The binder covers a largely hydrophobic surface on 3-hydroxyacyl-ACP dehydratase from Brumimicrobium aurantiacum. A helix runs through the site, flanked by strands and by the target's N-terminal loop, with several charged side chains among the nonpolar ones.

Target sequence: MLLKGFYTIKEIVKVSEKEYNAFIHLNKDHEIFLGHFPGNPVVPGVCMVQVLKELTSEITAKKLIMNTSNNIKFMSLINPNTSPEIKLSITLNTDNEDIIKVKNICYIEDKIALKMSVKYSIL

The starting design is a 93-residue minibinder that meets this surface with its third and fourth helices.

Starting sequence: MSVLELISKIYELVKENSEEAIKEIFKLLKELREKVIEEKKKGESKEILAIYFIKLFQVLDAIEDLQEKFPKNKEVEKIVILIFKILSILQKQ

Predicted starting complex, target first:
Amino acid sequence: MLLKGFYTIKEIVKVSEKEYNAFIHLNKDHEIFLGHFPGNPVVPGVCMVQVLKELTSEITAKKLIMNTSNNIKFMSLINPNTSPEIKLSITLNTDNEDIIKVKNICYIEDKIALKMSVKYSIL
Amino acid sequence: MSVLELISKIYELVKENSEEAIKEIFKLLKELREKVIEEKKKGESKEILAIYFIKLFQVLDAIEDLQEKFPKNKEVEKIVILIFKILSILQKQ
């Protein structure tokens, strides 16, 4: 875990051949939140990109390097004080032996907070 | 030094996997942050900013080895946090 103490994994559940649900708990007291609005911290989307990489690596047992054509869309702000429990719906496309295409939807209490599409090269 | 040259030099120093390089990495990251801020203010293209973004995540991948080798060095944790703050600047519009 690169950002030490940023989150803990509660559970990873395989839903179908290509689909997983990961449940994580964010550490609201992590240093990364300092300066991101006094009294109202916001999770940086780039931190969730790293979380997705680490979960994908755990699921696939592969070392991954970020490739091209990544897309991150915030639908709502994630406040770790009020909403520390995140569900990540993860869909893997492995049609190419050297590349994993990952689509992710992050949920807070069943509402979409963040969408990510990331392409990884396998080491 | 350009942003790309700075990122490349930081990557090289991270790959040295040595404690001596850690202070220099931190110094260059501070310089990188200032240059990224200036390039965004001047309207640098989204295609070029995306290259910086991908290359910085590749630097993070290499930092895993540095973090493993020097687990008691708190400056490595500060380096990681600073890189995520720079990445956040690159992503904001």

Nothing here is measured in an experiment: both the structures and the effects on binding are a model's predictions. Each step mutates the binder and is compared with the baseline, the best design up to that point.

## Step 1: position 60

Leu60 to Ile, in helix 3, is predicted to be strongly deleterious. Both side chains lie against target Leu2, and the variant even adds contact between binder Phe57 and target Gln50, so the contacts do not explain the loss. Branching next to the backbone may suit this helical position poorly.

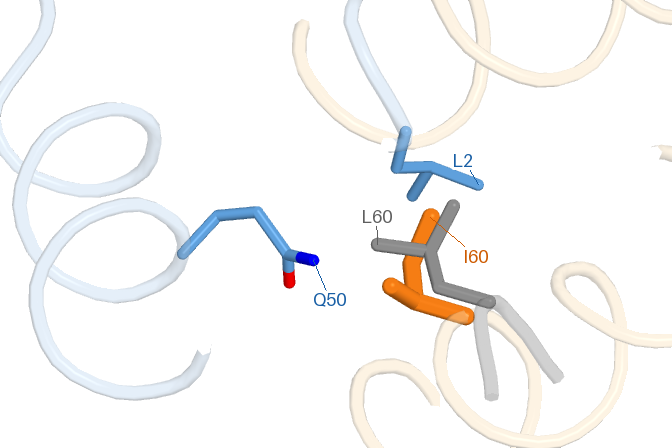
Leu60 to Ile beside target Leu2 and Gln50, with the old side chain gray, the new one orange and target residues blue. Here and below, any dashes link polar atoms that lie close in one sampled model; a bond that most other predictions lack is treated as absent in the text.

## Step 2: positions 54, 77, 85 and 92

With Ile54 to Phe, Glu77 to Met, Lys85 to Arg and Lys92 to Pro, predicted affinity decreases. Phe54 reaches beyond target Met66 to Thr68 and Asn70, and Met77 adds target Leu3. Arg85 moves a hydrogen bond from the backbone of target Leu34 to that of Ile32, while Pro92 grazes target Phe74. Binder Glu64 now sits near target Glu54, and repulsion between them may offset the extra packing.

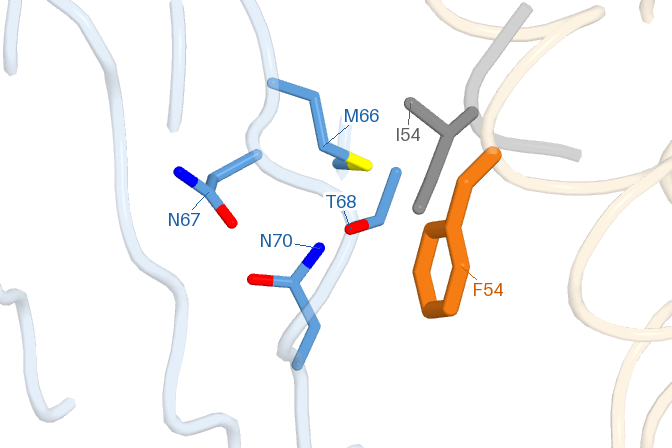
Ile54 to Phe with target Met66, Thr68 and Asn70.

## Step 3: positions 54, 58, 60 and 64

Ile54 to Val, Gln58 to Pro, Leu60 to Lys and Glu64 to Asp together are expected to reduce affinity sharply. Pro58 gives up glutamine's contact with target Ile65 and its hydrogen bond to the target Met66 backbone, and proline can also distort a helix. Lys60 bonds to target Gln50 but brings a positive charge near target Lys53. Either change could be costly. Asp64 retains the salt bridge to that lysine, and Val54 shifts from target Met66 to Thr68.

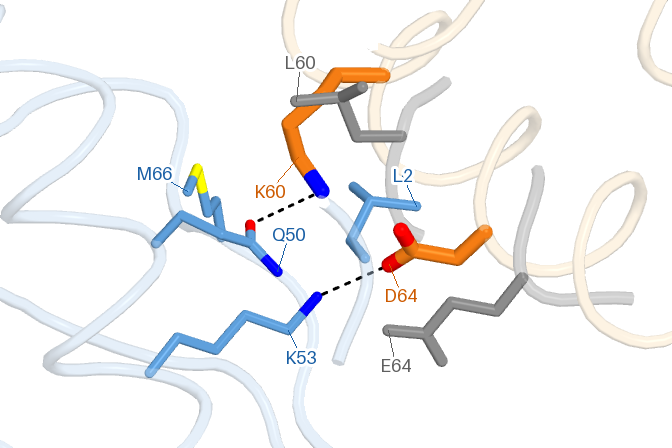
Leu60 to Lys and Glu64 to Asp near target Leu2, Gln50 and Lys53.

## Step 4: positions 57, 60, 61 and 88

After Phe57 to Val, Leu60 to Val, Asp61 to Glu and Ser88 to Phe, the modelled interface deteriorates badly. The Phe57 ring spans target Val46, Val49 and Met66, whereas valine hardly reaches the methionine. Val60 likewise only brushes target Leu2. Glu61 keeps the salt bridge to target Lys53 and Phe88 finds target His36 and Pro44, but these apparently cannot replace the central hydrophobic packing.

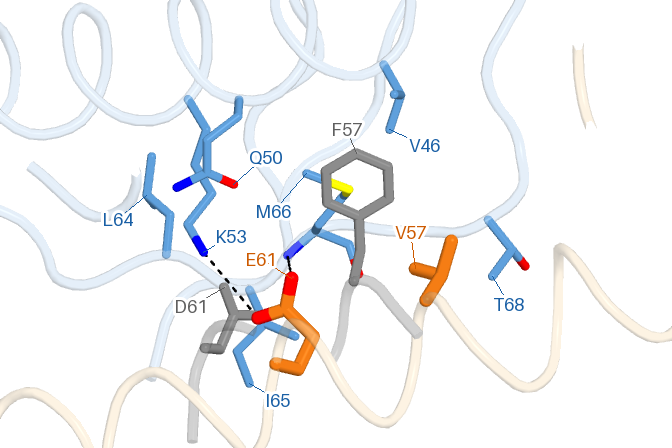
Asp61 to Glu and Phe57 to Val with target Val46, Lys53, Ile65 and Met66.

## Step 5: positions 58, 67, 84 and 85

Gln58 to Phe, Gln67 to Val, Phe84 to Ile and Lys85 to Glu make the design much less likely to bind, by the model. Binder positions 58, 67 and 85 lose their hydrogen bonds to the target backbone at Met66, Leu2 and Leu34, respectively. Ile84 picks up target Ile32 but no longer reaches Leu2 or Gln50. The polar and hydrophobic losses arrive together, so their costs cannot be separated.

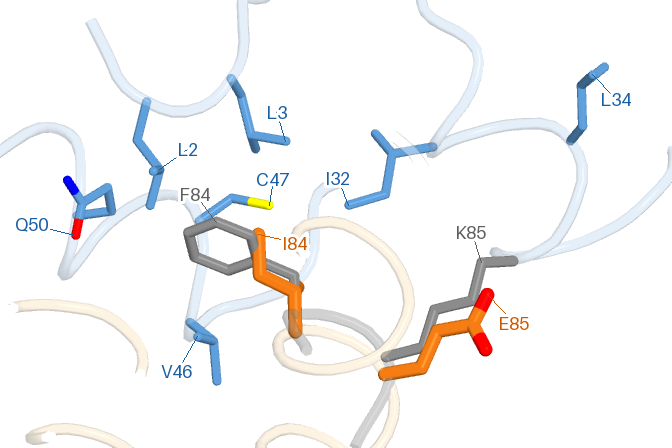
Phe84 to Ile and Lys85 to Glu among target Leu3, Ile32, Leu34 and Val46.

## Step 6: positions 53, 60, 61 and 87

The combination of Phe53 to Gln, Leu60 to Phe, Asp61 to Pro and Leu87 to Ala is predicted to be neutral and is not kept. Gln53 loses the ring's contacts with target Val46 and Met66, while Phe60 still meets target Leu2 and Ala87 still meets target Val46. Pro61 trades the salt bridge with target Lys53 for packing against Ile65, and binder Gln58 loses its hydrogen bond. These features may be dispensable, or gains and losses may cancel.

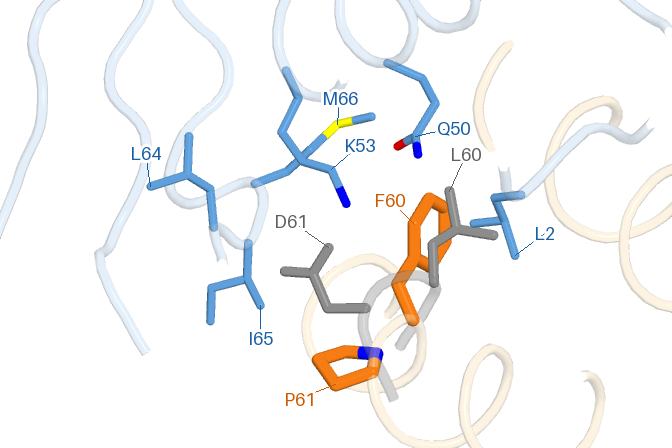
Asp61 to Pro and Leu60 to Phe with target Leu2, Lys53 and Ile65.

## Step 7: positions 58, 60, 67 and 80

With Gln58 to Asn, Leu60 to Val, Gln67 to Tyr and Val80 to His, predicted affinity decreases steeply. Asn58 preserves the bond to target Met66. Tyr67 loses the hydrogen bond to the target Leu2 backbone, although His80 forms one there. Binder Phe84 loses contact with that leucine, and binder Glu64 loses its salt bridge to target Lys53, suggesting that the disturbance spreads beyond the mutated residues.

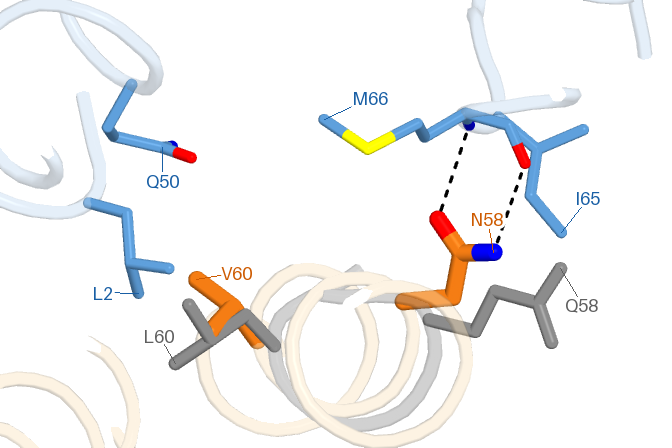
Gln58 to Asn and Leu60 to Val with target Leu2, Ile65 and Met66.

## Step 8: position 61

Asp61 to Thr is predicted to be beneficial and enters the baseline. The salt bridge to target Lys53 gives way to packing against target Ile65, which suits threonine's methyl group. Along helix 3, binder Phe53, Ile54 and Phe57 gain contacts with target Phe74, Asn70 and Gln50, respectively. A small uncharged residue may let the helix settle better, with binder Glu64 still available to pair with the lysine.

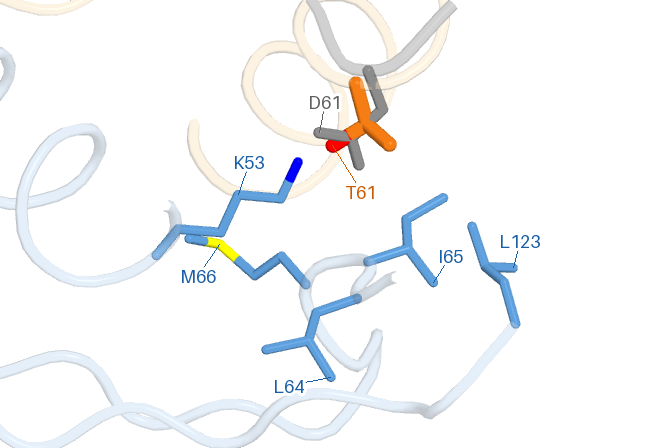
Asp61 to Thr near target Lys53, Ile65 and Met66.

## Step 9: position 14

Val14 to Ala leaves predicted affinity about unchanged, and the baseline keeps valine. Neither side chain at this helix 1 position has a lasting contact with the target. Binder Phe57 loses its contact with target Gln50 at no evident cost.

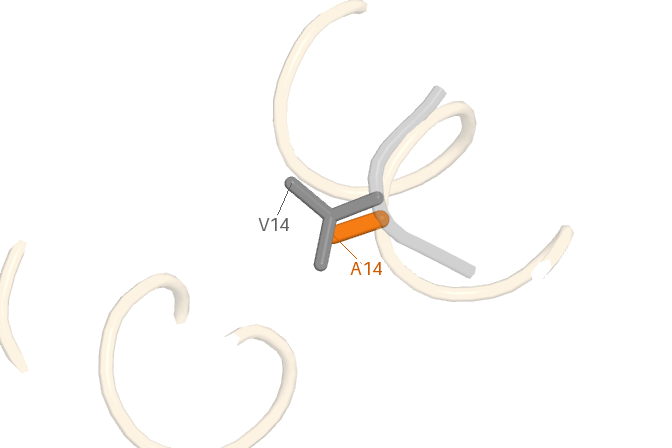
Val14 to Ala, with no target residue close enough to draw.

## Step 10: position 81

Ile81 to Phe, in helix 4, is predicted to be neutral and is not adopted. The ring keeps isoleucine's contacts with target Glu31 and Ile32 and adds Leu3 and His30. Covering more of this patch seems to bring no net benefit.

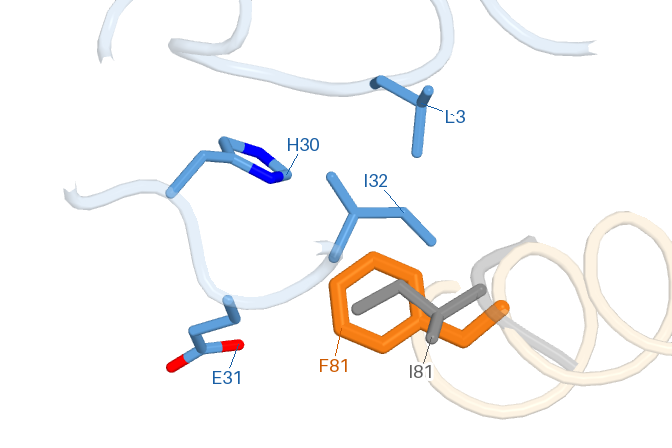
Ile81 to Phe beside target Leu3, His30, Glu31 and Ile32.

## Step 11: position 61

Thr61 to Ile is expected to reduce affinity greatly. Both residues rest on target Ile65, but binder Phe53 shifts from target Ile72 and Phe74 to Met66, which binder Ile54 no longer contacts. Isoleucine is larger and lacks the hydroxyl, so it may unseat the helix or make a poorer neighbour for target Lys53.

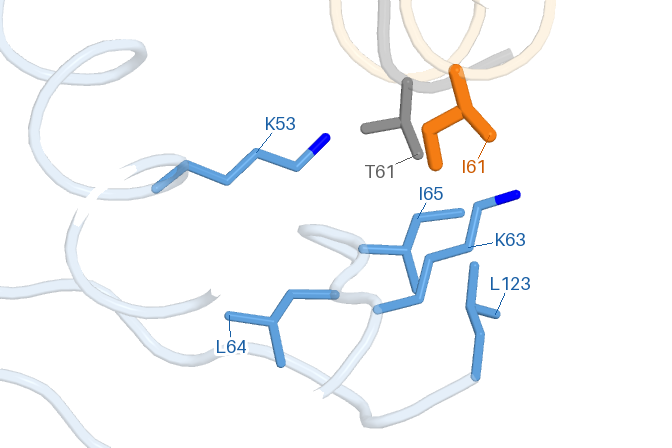
Thr61 to Ile near target Lys53, Lys63 and Ile65.

## Step 12: positions 60, 84, 85 and 91

On changing Leu60 to His, Phe84 to Tyr, Lys85 to Glu and Gln91 to His, the modelled interface deteriorates severely. His60 keeps target Leu2 and adds Gln50, while Tyr84 loses both and picks up target Ile32. Glu85 has no stable partner, and His91 exchanges target Val46 for Ile72. Polar groups in the hydrophobic sites at binder positions 60 and 84 are a plausible cause, though neither mutation is tested alone.

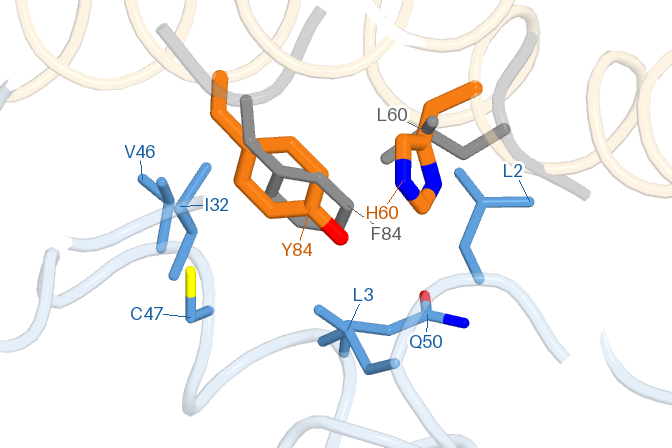
Phe84 to Tyr and Leu60 to His with target Leu2, Val46, Cys47 and Gln50.

## Step 13: position 81

Ile81 to Leu leaves the design about as likely to bind, by the model, so isoleucine stays. Leucine contacts the same target residues, Glu31 and Ile32. Together with step 10, this suggests a position tolerant of different hydrophobic shapes.

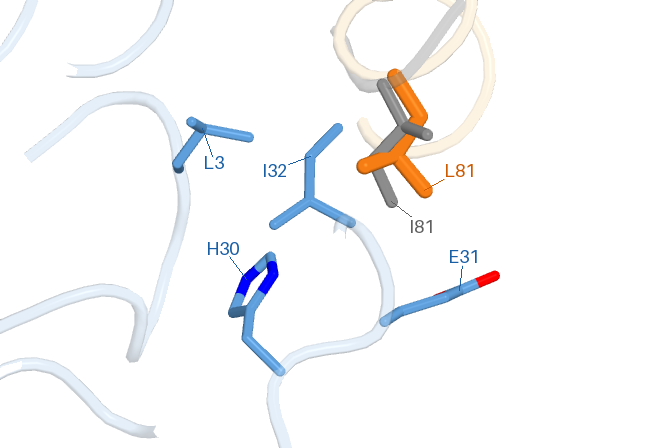
Ile81 to Leu beside target Glu31 and Ile32.

## Step 14: positions 14, 18, 54 and 91

With Val14 to Ala, Ser18 to Lys, Ile54 to Thr and Gln91 to Met, predicted affinity increases, and all four join the baseline. Binder positions 14 and 18 make no lasting target contact, and Ala14 alone is neutral in step 9. Thr54 keeps target Met66 but releases Asn70. Met91 retains target Val46 and Phe74 and adds Ile72. A flexible nonpolar chain should suit that patch better than an amide, although its contribution is not isolated.

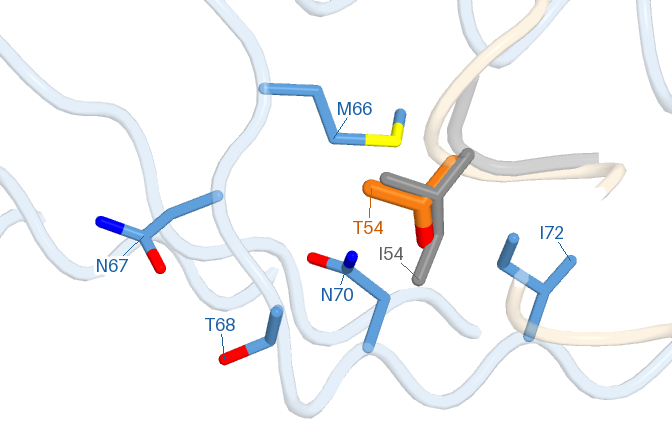
Ile54 to Thr with target Met66, Asn70 and Ile72.

## Step 15: positions 64, 65, 81 and 84

Glu64 to Gln, Asp65 to Glu, Ile81 to Ala and Phe84 to Leu are jointly predicted to be highly deleterious. The model cannot place the variant reliably, so its contacts are unknown. In the baseline, Glu64 and Asp65 form salt bridges with target Lys53 and Lys63, while binder Ile81 and Phe84 supply much of helix 4's packing. Removing a charge while shrinking those hydrophobic side chains may loosen both helices.

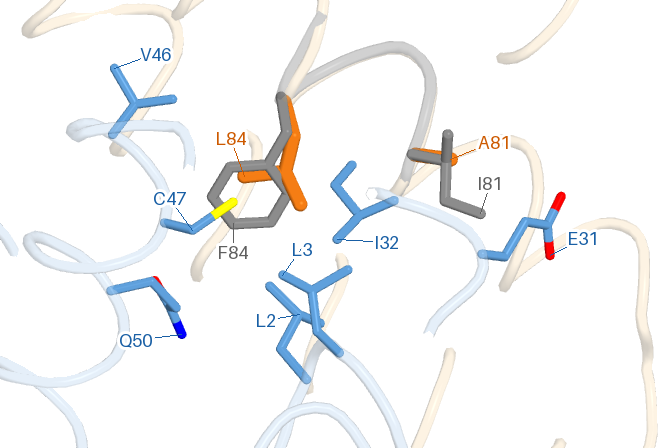
Phe84 to Leu and Ile81 to Ala, overlaid on the baseline pose, with target Leu3, Ile32, Val46 and Cys47.

## Step 16: positions 53, 58, 64 and 80

A variant carrying Phe53 to Leu, Gln58 to Met, Glu64 to Gln and Val80 to Phe is far less likely to bind, by the model. Again no dependable arrangement emerges, so any explanation rests on the baseline. Methionine cannot reproduce the glutamine amide's bond to target Met66, Gln64 cannot form a salt bridge with target Lys53, and Phe80 may crowd target Leu2 and Leu3.

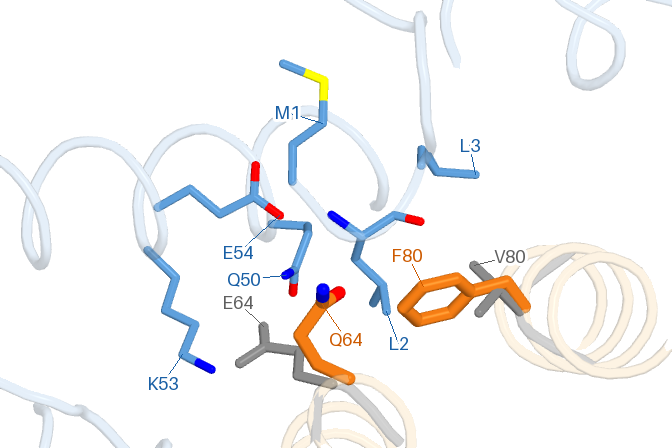
Glu64 to Gln and Val80 to Phe, overlaid on the baseline pose, with target Leu2, Leu3, Gln50 and Lys53.

## Step 17: positions 57, 60, 67 and 91

Phe57 to Val, Leu60 to Tyr, Gln67 to Leu and Met91 to Tyr are expected to reduce affinity by a wide margin. The binder shifts on the target, with Val57 losing target Val46, Val49 and Gln50, and Leu67 leaving target Leu2 and Lys4. Tyr60 forms a hydrogen bond to target Gln50 and Tyr91 to the target Asn70 backbone, apparently too little to compensate.

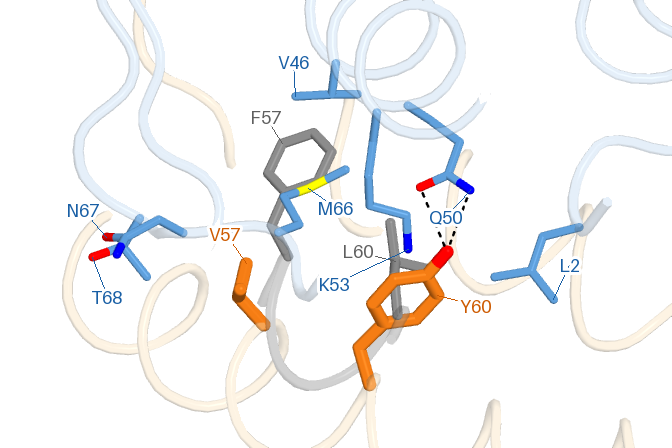
Phe57 to Val and Leu60 to Tyr with target Leu2, Val46, Gln50 and Met66.

## Step 18: position 84

With Phe84 to Trp alone, the modelled interface deteriorates sharply. Tryptophan keeps target Leu3, Val46, Cys47 and Gln50 but exchanges Leu2 for Ile32. On binder helix 3, Phe53, Phe57 and Gln67 lose their packing against target Ile72, Val46 and Lys4, respectively. The larger ring probably props the neighbouring helix away from the surface.

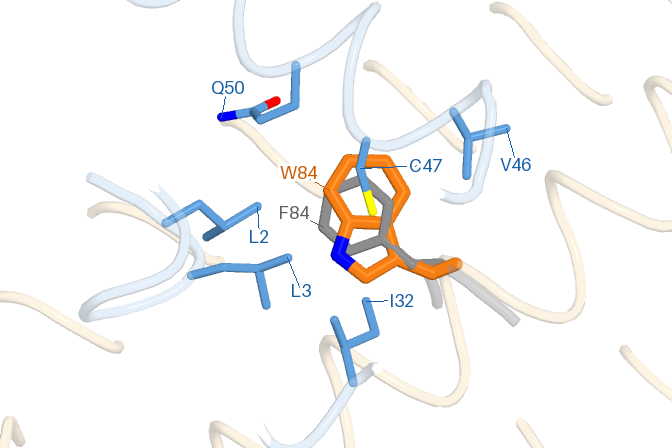
Phe84 to Trp among target Leu2, Leu3, Ile32, Val46, Cys47 and Gln50.

## The resulting design

The best design is the baseline from step 14, carrying Val14 to Ala, Ser18 to Lys, Ile54 to Thr, Asp61 to Thr and Gln91 to Met. Its interface is modelled with confidence, and it is predicted to be far more likely to bind than the starting design.

Final sequence: MSVLELISKIYELAKENKEEAIKEIFKLLKELREKVIEEKKKGESKEILAIYFTKLFQVLTAIEDLQEKFPKNKEVEKIVILIFKILSILMKQ

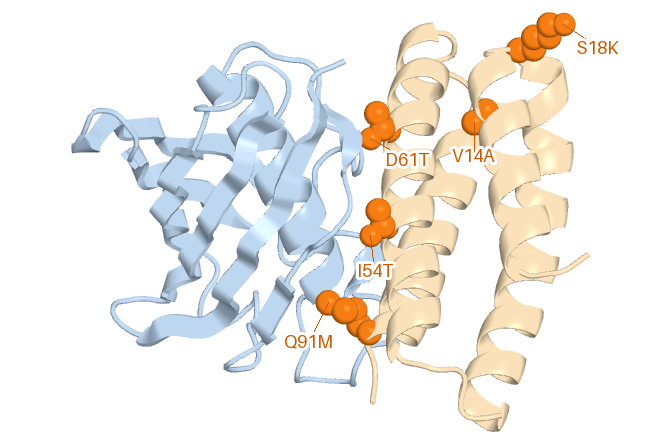
The final complex, with the target pale blue, the binder pale orange and side chains that differ from the start as orange spheres.

## What the predictions favor

The predictions favor a hydrophobic centre with closely matched shapes. Binder Phe57 covers target Val46, Val49 and Met66, binder Phe84 fits among target Leu2, Leu3, Val46 and Cys47, and binder Leu60 and Val80 rest on target Leu2. Single mutations argue against tryptophan at 84 and isoleucine at 60, while the case against shrinking 57 or 84 comes only from combined mutations.

At binder position 61, the model prefers threonine to aspartate or isoleucine. In the final complex, this small polar residue both touches target Ile65 and hydrogen-bonds to target Lys53. Methionine at binder position 91 appears to suit target Ile72 and Phe74, and binder position 81 accepts isoleucine, leucine or phenylalanine.

Around the centre, the favored design bonds Gln58 and Gln67 to the target backbone and pairs its Glu64 and Asp65 with target Lys53 and Lys63. These residues are never mutated alone, but every variant that replaces binder Glu64 or Gln67 is predicted to be strongly deleterious. Overall, the predictions favor keeping these polar contacts and avoiding bulk that disturbs the packing of either helix.